User: Which surface of NrdH-redoxin from Lentibacillus does this nanobody cover?

Target: MSDQEVIVYTSENSEQCQSLLGKLNQWDIDYKQRNVTENREYLNELQEEGIYGTPATFVNKKVVLGNQVNKIKHALGMMDNYQSYSSFSK

Starting nanobody: EVQLVESGGGVVQPGGSLRLSCVASRITSSTSIVAWYRQTPGNQRDWLATIYRSGSPYYADSVKGRFTVSRDNAKNTVYLQMNSLRPEDTALYYCRDDPEGYWGQGTLVTVSS

Predicted structure:
Amino acid sequence: MSDQEVIVYTSENSEQCQSLLGKLNQWDIDYKQRNVTENREYLNELQEEGIYGTPATFVNKKVVLGNQVNKIKHALGMMDNYQSYSSFSK
Amino acid sequence: EVQLVESGGGVVQPGGSLRLSCVASRITSSTSIVAWYRQTPGNQRDWLATIYRSGSPYYADSVKGRFTVSRDNAKNTVYLQMNSLRPEDTALYYCRDDPEGYWGQGTLVTVSS
Repeated sequence: MSDQEVIVYTSENSEQCQSLLGKLNQWDIDYKQRNVTENREYLNELQEEGIYGTPATFVNKKVVLGNQVNKIKHALGMMDNYQSYSSFSK
Repeated sequence: EVQLVESGGGVVQPGGSLRLSCVASRITSSTSIVAWYRQTPGNQRDWLATIYRSGSPYYADSVKGRFTVSRDNAKNTVYLQMNSLRPEDTALYYCRDDPEGYWGQGTLVTVSS
């Protein structure tokens, strides 16, 4: 199984960004954070991809815009309560 | 490349305080973001706090009000002040450079009566 690379572009003092980071932390996801507030180079990277807002989450080459938690779960390969299905079935 | 070294861990009684330090060999960019984590054997890492170069701090609910993260950019150092320590705070504490994913070696904190 190859490791996923997760990169999150964030704006400082954004409640949506902190909410997203909180979910990634709860899921123990190893991500790299690129703060566009203090580094224009990161903002330029987003704009080169045609993205003009944060948060923006890249899972390898897939991008999820905004605080779309379910889409991020899908990109990470996380299914709805998969462990619950294992415990429930059989 | 950044090397992170934690220090300040030790043994303390419940209700006590410790200040941890995370020294970076260099700050590689103006966007340096440092986070503190802790871990006990067999468990996932617990995020505690994050501090941005600006000094803006963020905390996990579990430590809010007891822990304070701060930084001294001139010394390339981030601090975690831990107050009102409890036995459940016993763990190996790590700092992490969020932009590149580099971890320190950890410093052990033991809270016991």

Advisor: It covers a strand around target Gln33, a neighbouring helix bearing Gln18 and Asn25, and loops carrying acidic Glu12, Asp28, Asp30 and Glu38. Both chains are numbered sequentially, without an antibody scheme. All structures here are computer models, and every effect on binding is predicted from them rather than measured.

User: Binder Tyr58, in CDR2, hydrogen-bonds to target Asn13 and rests against Gln18. Would binding be better or worse after Tyr58→Asn?

Advisor: Far worse, by prediction. No reliable bound arrangement emerges; perhaps the short amide cannot cover the surface that the ring does.

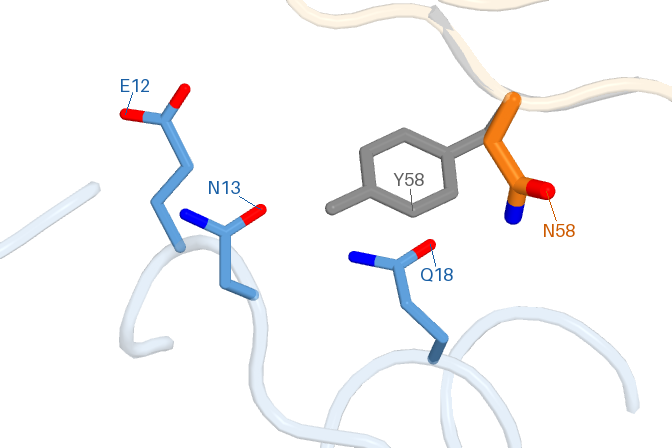
Tyr58→Asn overlaid on the earlier pose, with the old side chain gray, the new one orange, and target Glu12, Asn13 and Gln18 blue. Throughout, dashed lines are the polar contacts of just the one model drawn; the text goes by what most predictions agree on, which may be fewer bonds.

User: Binder Asp98, in CDR3, has a backbone-to-backbone hydrogen bond and a second bond with target Gln33. What does Asp98→Thr do?

Advisor: It strengthens predicted binding and enters the working design. Both bonds persist, and binder Arg53 gains contact with target Glu38. Removing a negative charge may suit this acidic surface.

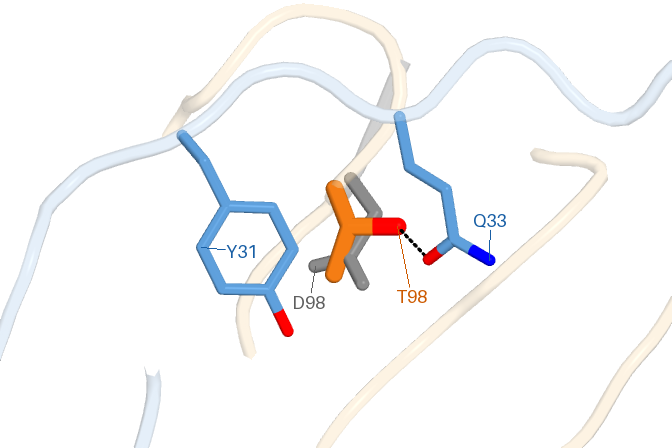
Asp98→Thr beside target Tyr31 and Gln33.

User: Binder Tyr58 now bonds to target Asn13 and the Glu12 backbone, still touching Gln18. What happens with Tyr58→Trp?

Advisor: Predicted binding gets much weaker. The model finds no convincing placement, possibly because the larger ring fits poorly in this version of the interface.

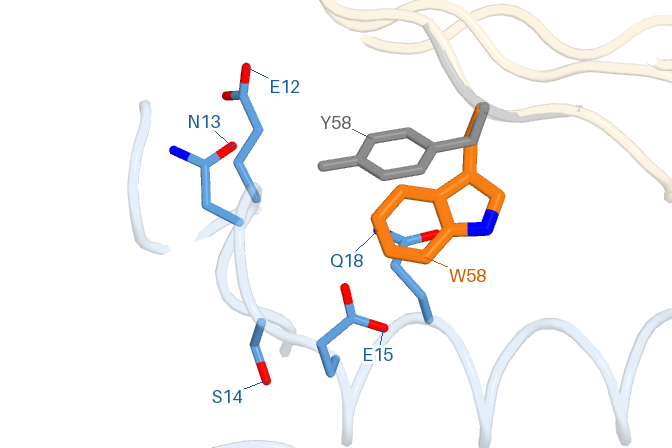
Tyr58→Trp overlaid on the earlier pose near target Glu12, Asn13 and Gln18.

User: In CDR1, Ser32 grazes target Glu38 and Ile33 lies against target Gln33. Is Ser32→Leu + Ile33→Val expected to increase affinity?

Advisor: No, a large decrease is expected. With no dependable complex to inspect, added bulk at one position cannot be separated from shorter reach at the other.

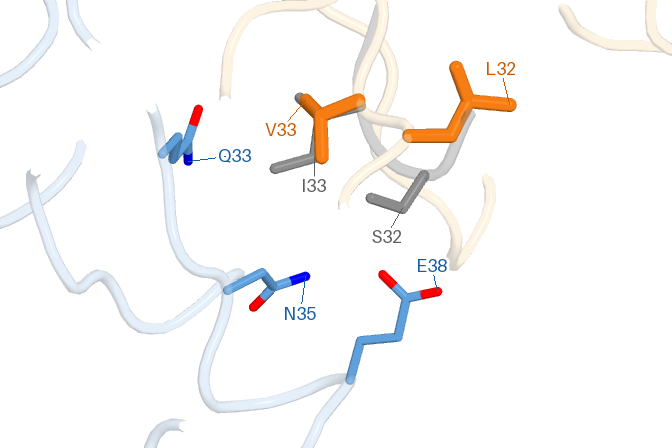
Ser32→Leu + Ile33→Val overlaid on the earlier pose near target Gln33, Asn35 and Glu38.

User: Glu100, in CDR3, only brushes target Lys32. Would Glu100→Trp bind better or worse?

Advisor: Far worse, the prediction says. The variant has no clear binding mode, and so faint an original contact does not explain the loss.

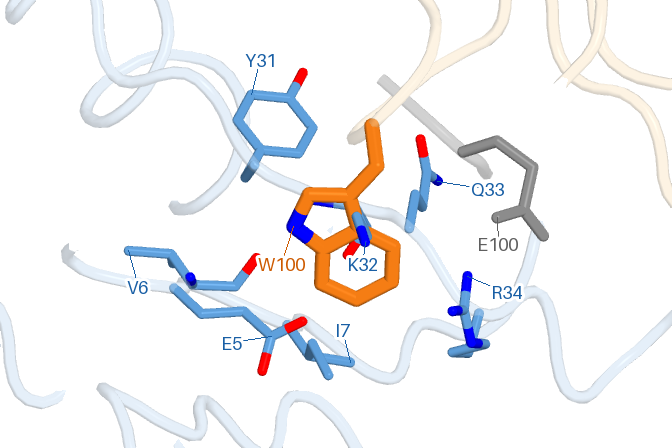
Glu100→Trp overlaid on the earlier pose near target Tyr31, Lys32 and Arg34.

User: Binder Tyr58 meets target Glu12, Asn13 and Gln18, while binder Glu100 skims Lys32. What does Tyr58→Thr + Glu100→Asp do?

Advisor: It greatly weakens modelled binding and leaves the placement uncertain. Losing the ring is a plausible cause, though neither substitution is isolated.

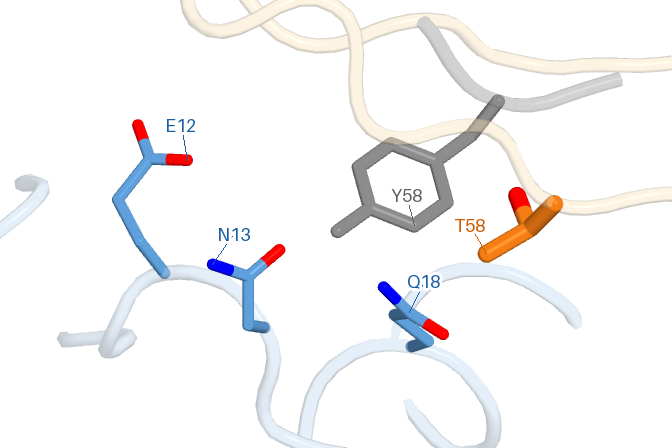
Tyr58→Thr beside target Glu12, Asn13 and Gln18.

User: Tyr52, in CDR2, presses against target Glu12 and Asn35 and hydrogen-bonds to Gln18 and Gln33. What happens if we go with Tyr52→Gln?

Advisor: Computed binding gets much weaker, with no trustworthy pose. Glutamine can hydrogen-bond, but probably cannot replace a rigid ring that bridges loop, helix and strand.

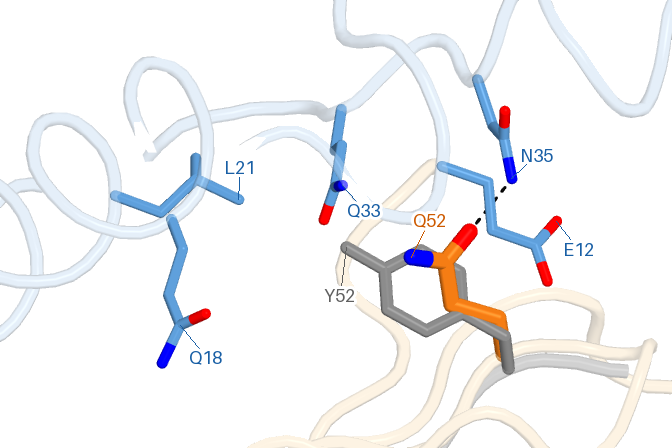
Tyr52→Gln among target Glu12, Gln18, Gln33 and Asn35.

User: Binder Ser32 just reaches target Glu38. Is Ser32→Arg expected to raise affinity?

Advisor: No, a decrease is expected. Arginine only grazes target Glu38 and Asn39, although binder Trp103 gains a bond to target Asp30. Without a salt bridge, the long side chain may cost more than it returns.

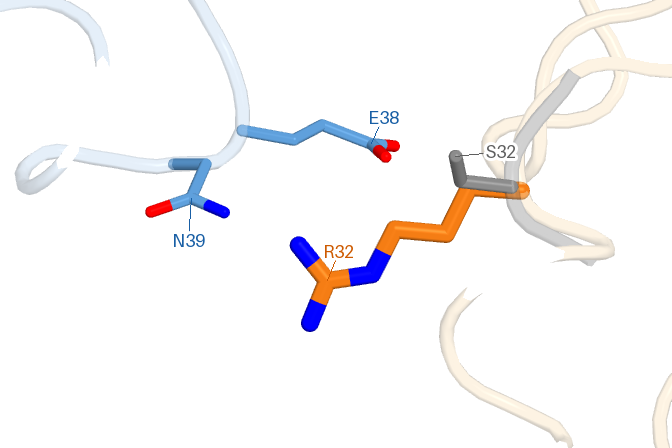
Ser32→Arg beside target Glu38 and Asn39.

User: Arg53, in CDR2, lies along target Glu38 and forms a salt bridge with it. Is binding better or worse after Arg53→Ser?

Advisor: Much worse in the prediction. Serine hardly reaches Glu38, which suggests that arginine's length and charge matter here.

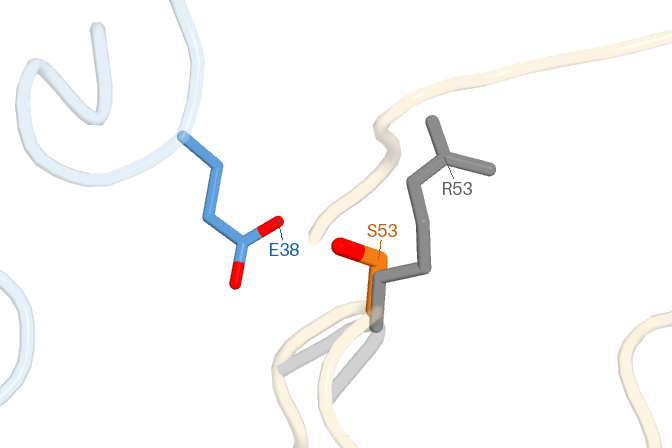
Arg53→Ser beside target Glu38.

User: Pro99, in CDR3, makes only glancing contact with target Lys32 and Gln33. What does Pro99→Gln do?

Advisor: It strengthens predicted binding and joins Thr98 in the working design. Glutamine rests against target Tyr42 and hydrogen-bonds to it, while binder Ser32 gains a bond to target Glu38. These additions seem to outweigh the loss of one bond from Thr98 to target Gln33.

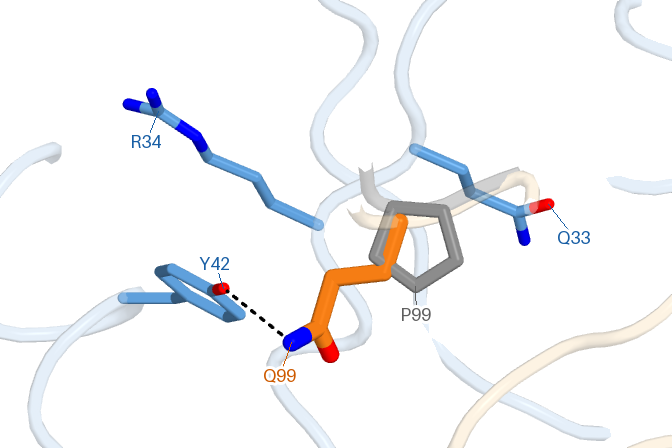
Pro99→Gln beside target Gln33, Arg34 and Tyr42.

User: Binder Arg53 still pairs with target Glu38, while binder Tyr58 now simply leans on Gln18. What happens with Arg53→Ser + Tyr58→Ile?

Advisor: Modelled binding gets weaker. Serine hydrogen-bonds to Glu38 and isoleucine keeps the Gln18 contact, but the salt bridge goes, as do the bonds from binder Ser32 to Glu38 and binder Tyr52 to Gln18. Any of these losses could contribute.

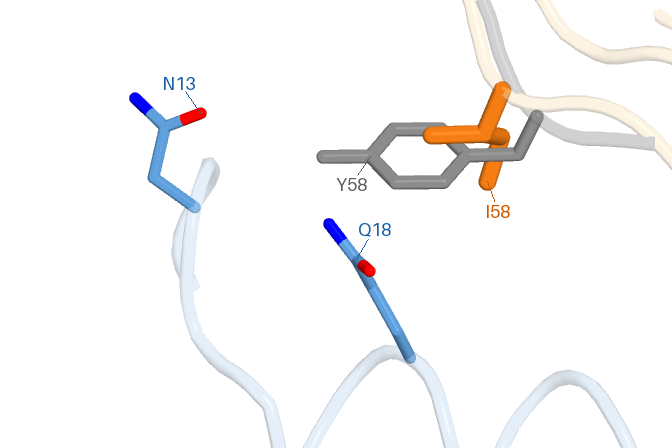
Tyr58→Ile beside target Asn13 and Gln18.

User: Binder Ile33 sits against target Gln33, and binder Tyr58 against Gln18. Should Ile33→Ser + Tyr58→Asn increase affinity?

Advisor: No, a steep drop is expected, and no credible complex forms. Both substitutions remove packing surface, and Asn58 alone was already damaging, so the serine's share is unknown.

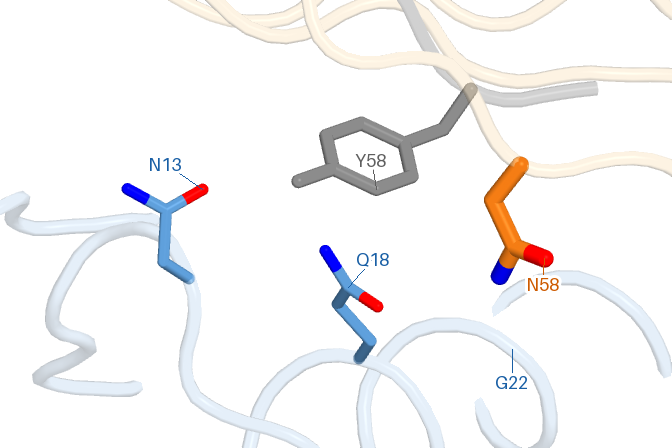
Tyr58→Asn beside target Asn13, Gln18 and Gly22.

User: Binder Ile33 contacts target Gln33, and Ser56 in CDR2 hydrogen-bonds to target Glu12. Would Ile33→Gln + Ser56→Tyr bind better or worse?

Advisor: Worse, as modelled. The new glutamine touches target Gln33 and bonds to its backbone, Tyr56 rests on target Asn13, and binder Tyr58 bonds to that residue's backbone. These gains may not repay the lost bond to Glu12, though either substitution could be responsible.

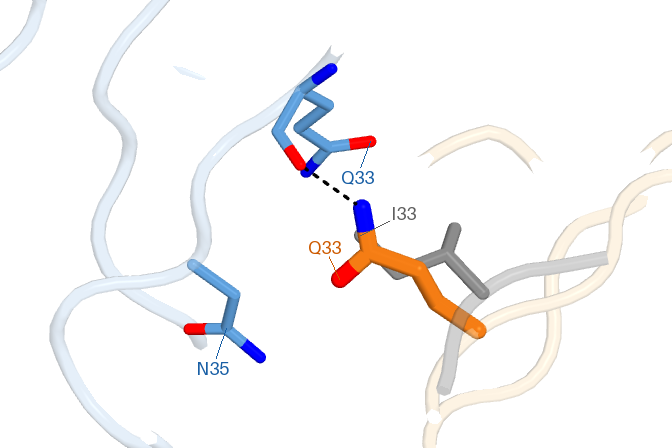
Binder Ile33→Gln beside target Gln33 and Asn35.

User: With Gln99 in place, binder Tyr58 rests on target Gln18. What does Tyr58→Trp do in this setting?

Advisor: Nothing notable; predicted binding holds steady, and the working design keeps tyrosine. Tryptophan bonds to the target's Glu12 backbone and covers Asn13, Glu15 and Gln18. Binder Arg96 gains contact with target Asp30, while binder Arg45 loses a backbone bond to Asp28. The same substitution was very harmful earlier, so tolerance apparently depends on the rest of the binder.

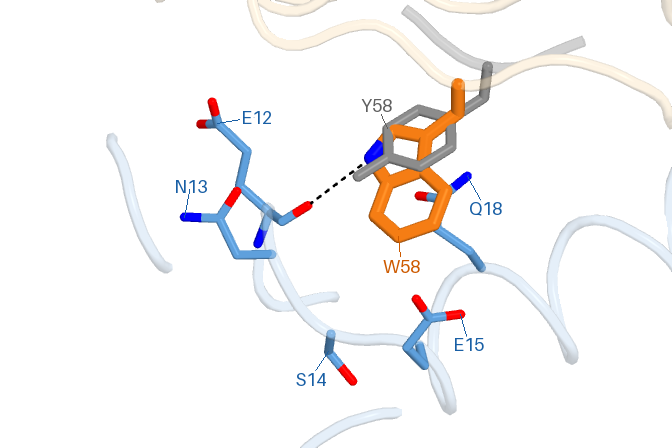
Tyr58→Trp beside target Glu12, Asn13, Glu15 and Gln18.

User: In CDR3, Arg96 bonds to the backbone of target Tyr31, and Glu100 skims target Lys32. What happens with Arg96→Lys + Glu100→Trp?

Advisor: Predicted binding improves, and both enter the working design. Lysine keeps the backbone bond and forms a salt bridge with target Asp30, which binder Trp103 now touches and hydrogen-bonds to. Trp100 only brushes target Lys32 and Tyr42, and binder Gln99 loses its packing against Tyr42. The gain may arise around Asp30, but lysine is untested alone, so the credit belongs to the pair.

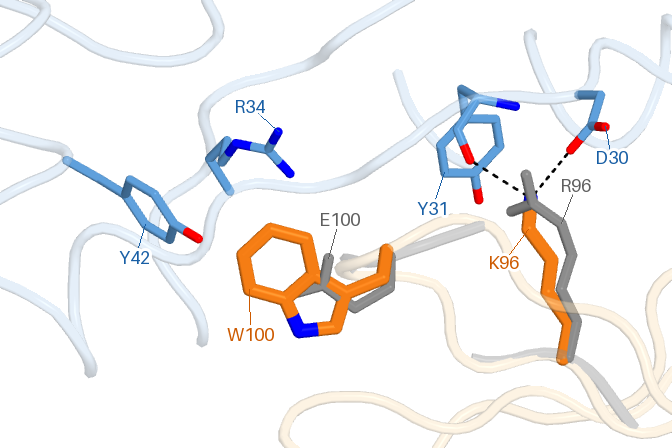
Arg96→Lys + Glu100→Trp beside target Asp30, Tyr31, Arg34 and Tyr42.

User: Binder Ser56 bonds to target Glu12, and binder Lys96 holds Asp30 and the Tyr31 backbone. Is Ser56→Lys + Lys96→Asn expected to increase affinity?

Advisor: No, a large decrease is expected, with no settled pose. Asparagine cannot supply the salt bridge, and lysine may crowd the serine's site; the two effects are inseparable here.

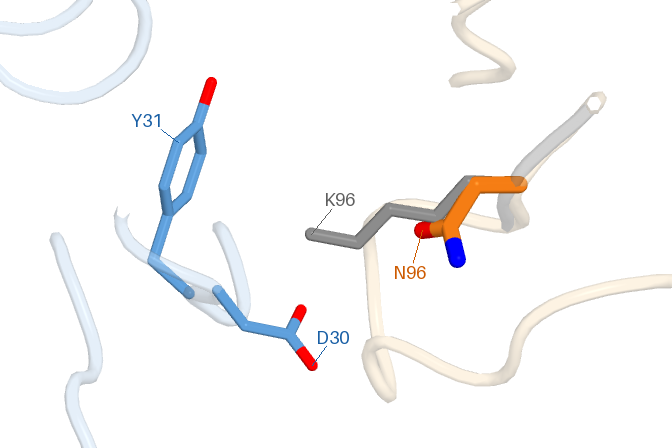
Lys96→Asn overlaid on the earlier pose near target Asp30 and Tyr31.

User: Binder Arg53 pairs with target Glu38, and binder Gln99 bonds to target Tyr42. Is binding better or worse after Arg53→Tyr + Gln99→Asn?

Advisor: Far worse, by prediction. Asparagine bonds to and lies against Tyr42, and binder Ser30 and Thr31 gain contacts with target Asn39. However, tyrosine scarcely meets Glu38, and binder Ser32 loses its bond there. Giving up the salt bridge is the likelier cause, in line with Arg53→Ser.

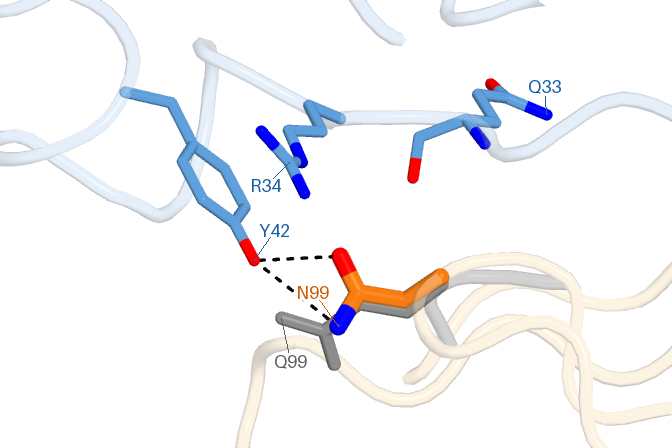
Gln99→Asn beside target Gln33, Arg34 and Tyr42.

User: Ser54, in CDR2, hydrogen-bonds to target Glu12. What does Ser54→Gly do?

Advisor: It sharply weakens predicted binding, leaving no reliable arrangement. Glycine removes the hydroxyl and may also loosen the loop.

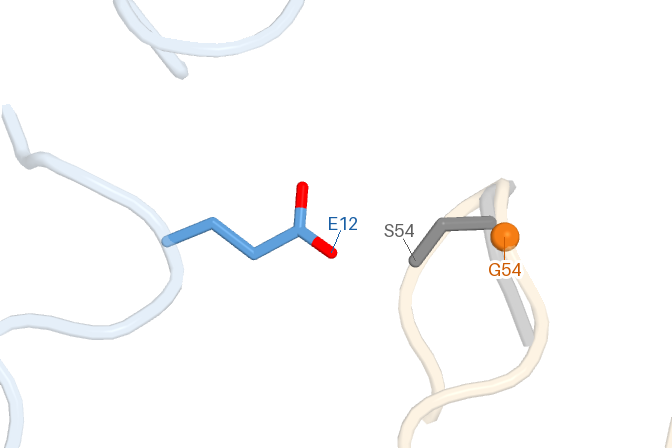
Ser54→Gly overlaid on the earlier pose near target Glu12.

User: Binder Ser32 now hydrogen-bonds to target Glu38. What happens with Ser32→Asn?

Advisor: Computed binding gets weaker. Asparagine loses the bond and merely grazes target Asn35 and Glu38. Together with the arginine variant, this suggests that a small side chain fits best.

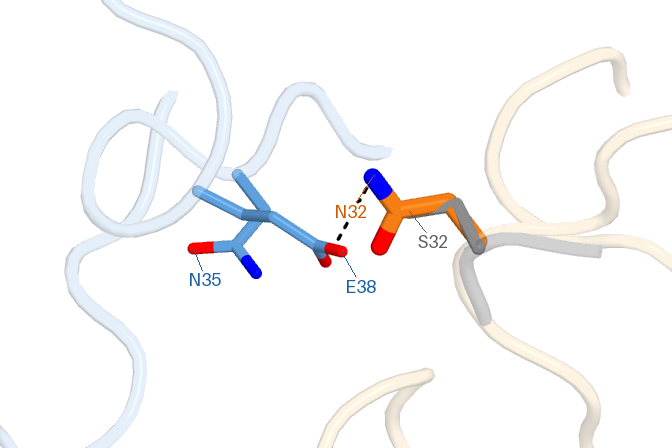
Ser32→Asn beside target Asn35 and Glu38.

User: Which design comes out best overall?

Advisor: The one carrying Arg96→Lys + Asp98→Thr + Pro99→Gln + Glu100→Trp, all in CDR3. It is predicted to bind far better than the start, with a confidently modelled interface.

Final nanobody: EVQLVESGGGVVQPGGSLRLSCVASRITSSTSIVAWYRQTPGNQRDWLATIYRSGSPYYADSVKGRFTVSRDNAKNTVYLQMNSLRPEDTALYYCKDTQWGYWGQGTLVTVSS

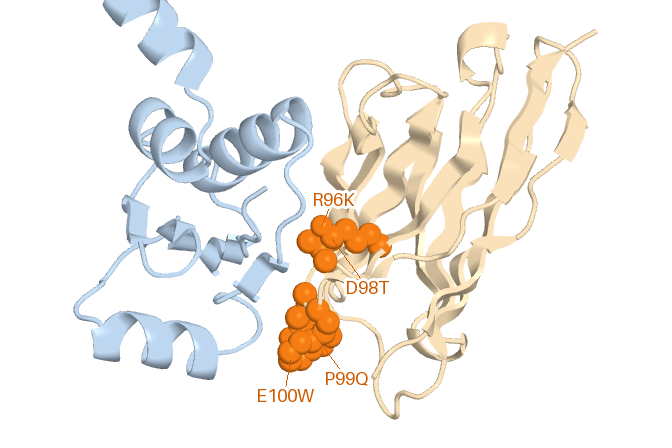
The final complex, with the target pale blue, the binder pale orange and the substituted side chains as orange spheres.

User: So what does this target want from a binder?

Advisor: The predictions favor well-placed positive charges and hydroxyls facing its acidic loops. Binder Arg53 pairs with target Glu38, and binder Lys96, supported by Trp103, with target Asp30. Small serines at binder positions 54 and 56 bond to target Glu12, and another at 32 bonds to Glu38.

Along the target strand, they favor uncharged Thr98 pairing with the backbone of target Gln33, with binder Ile33 alongside and the amide of Gln99 reaching target Tyr42. Binder positions 52 and 58 prefer aromatic rings near target Gln18, with tyrosine the dependable choice. Framework Tyr37, Gln44, Arg45 and Trp47 cover target Asn25 to Asp28, though no variant tests them, and Trp100 is supported only together with Lys96.

The predictions argue against removing either tyrosine ring, surrendering the salt bridges, enlarging binder Ser32 or stripping the hydroxyl from Ser54. Extra contacts elsewhere do not reliably make up for such losses.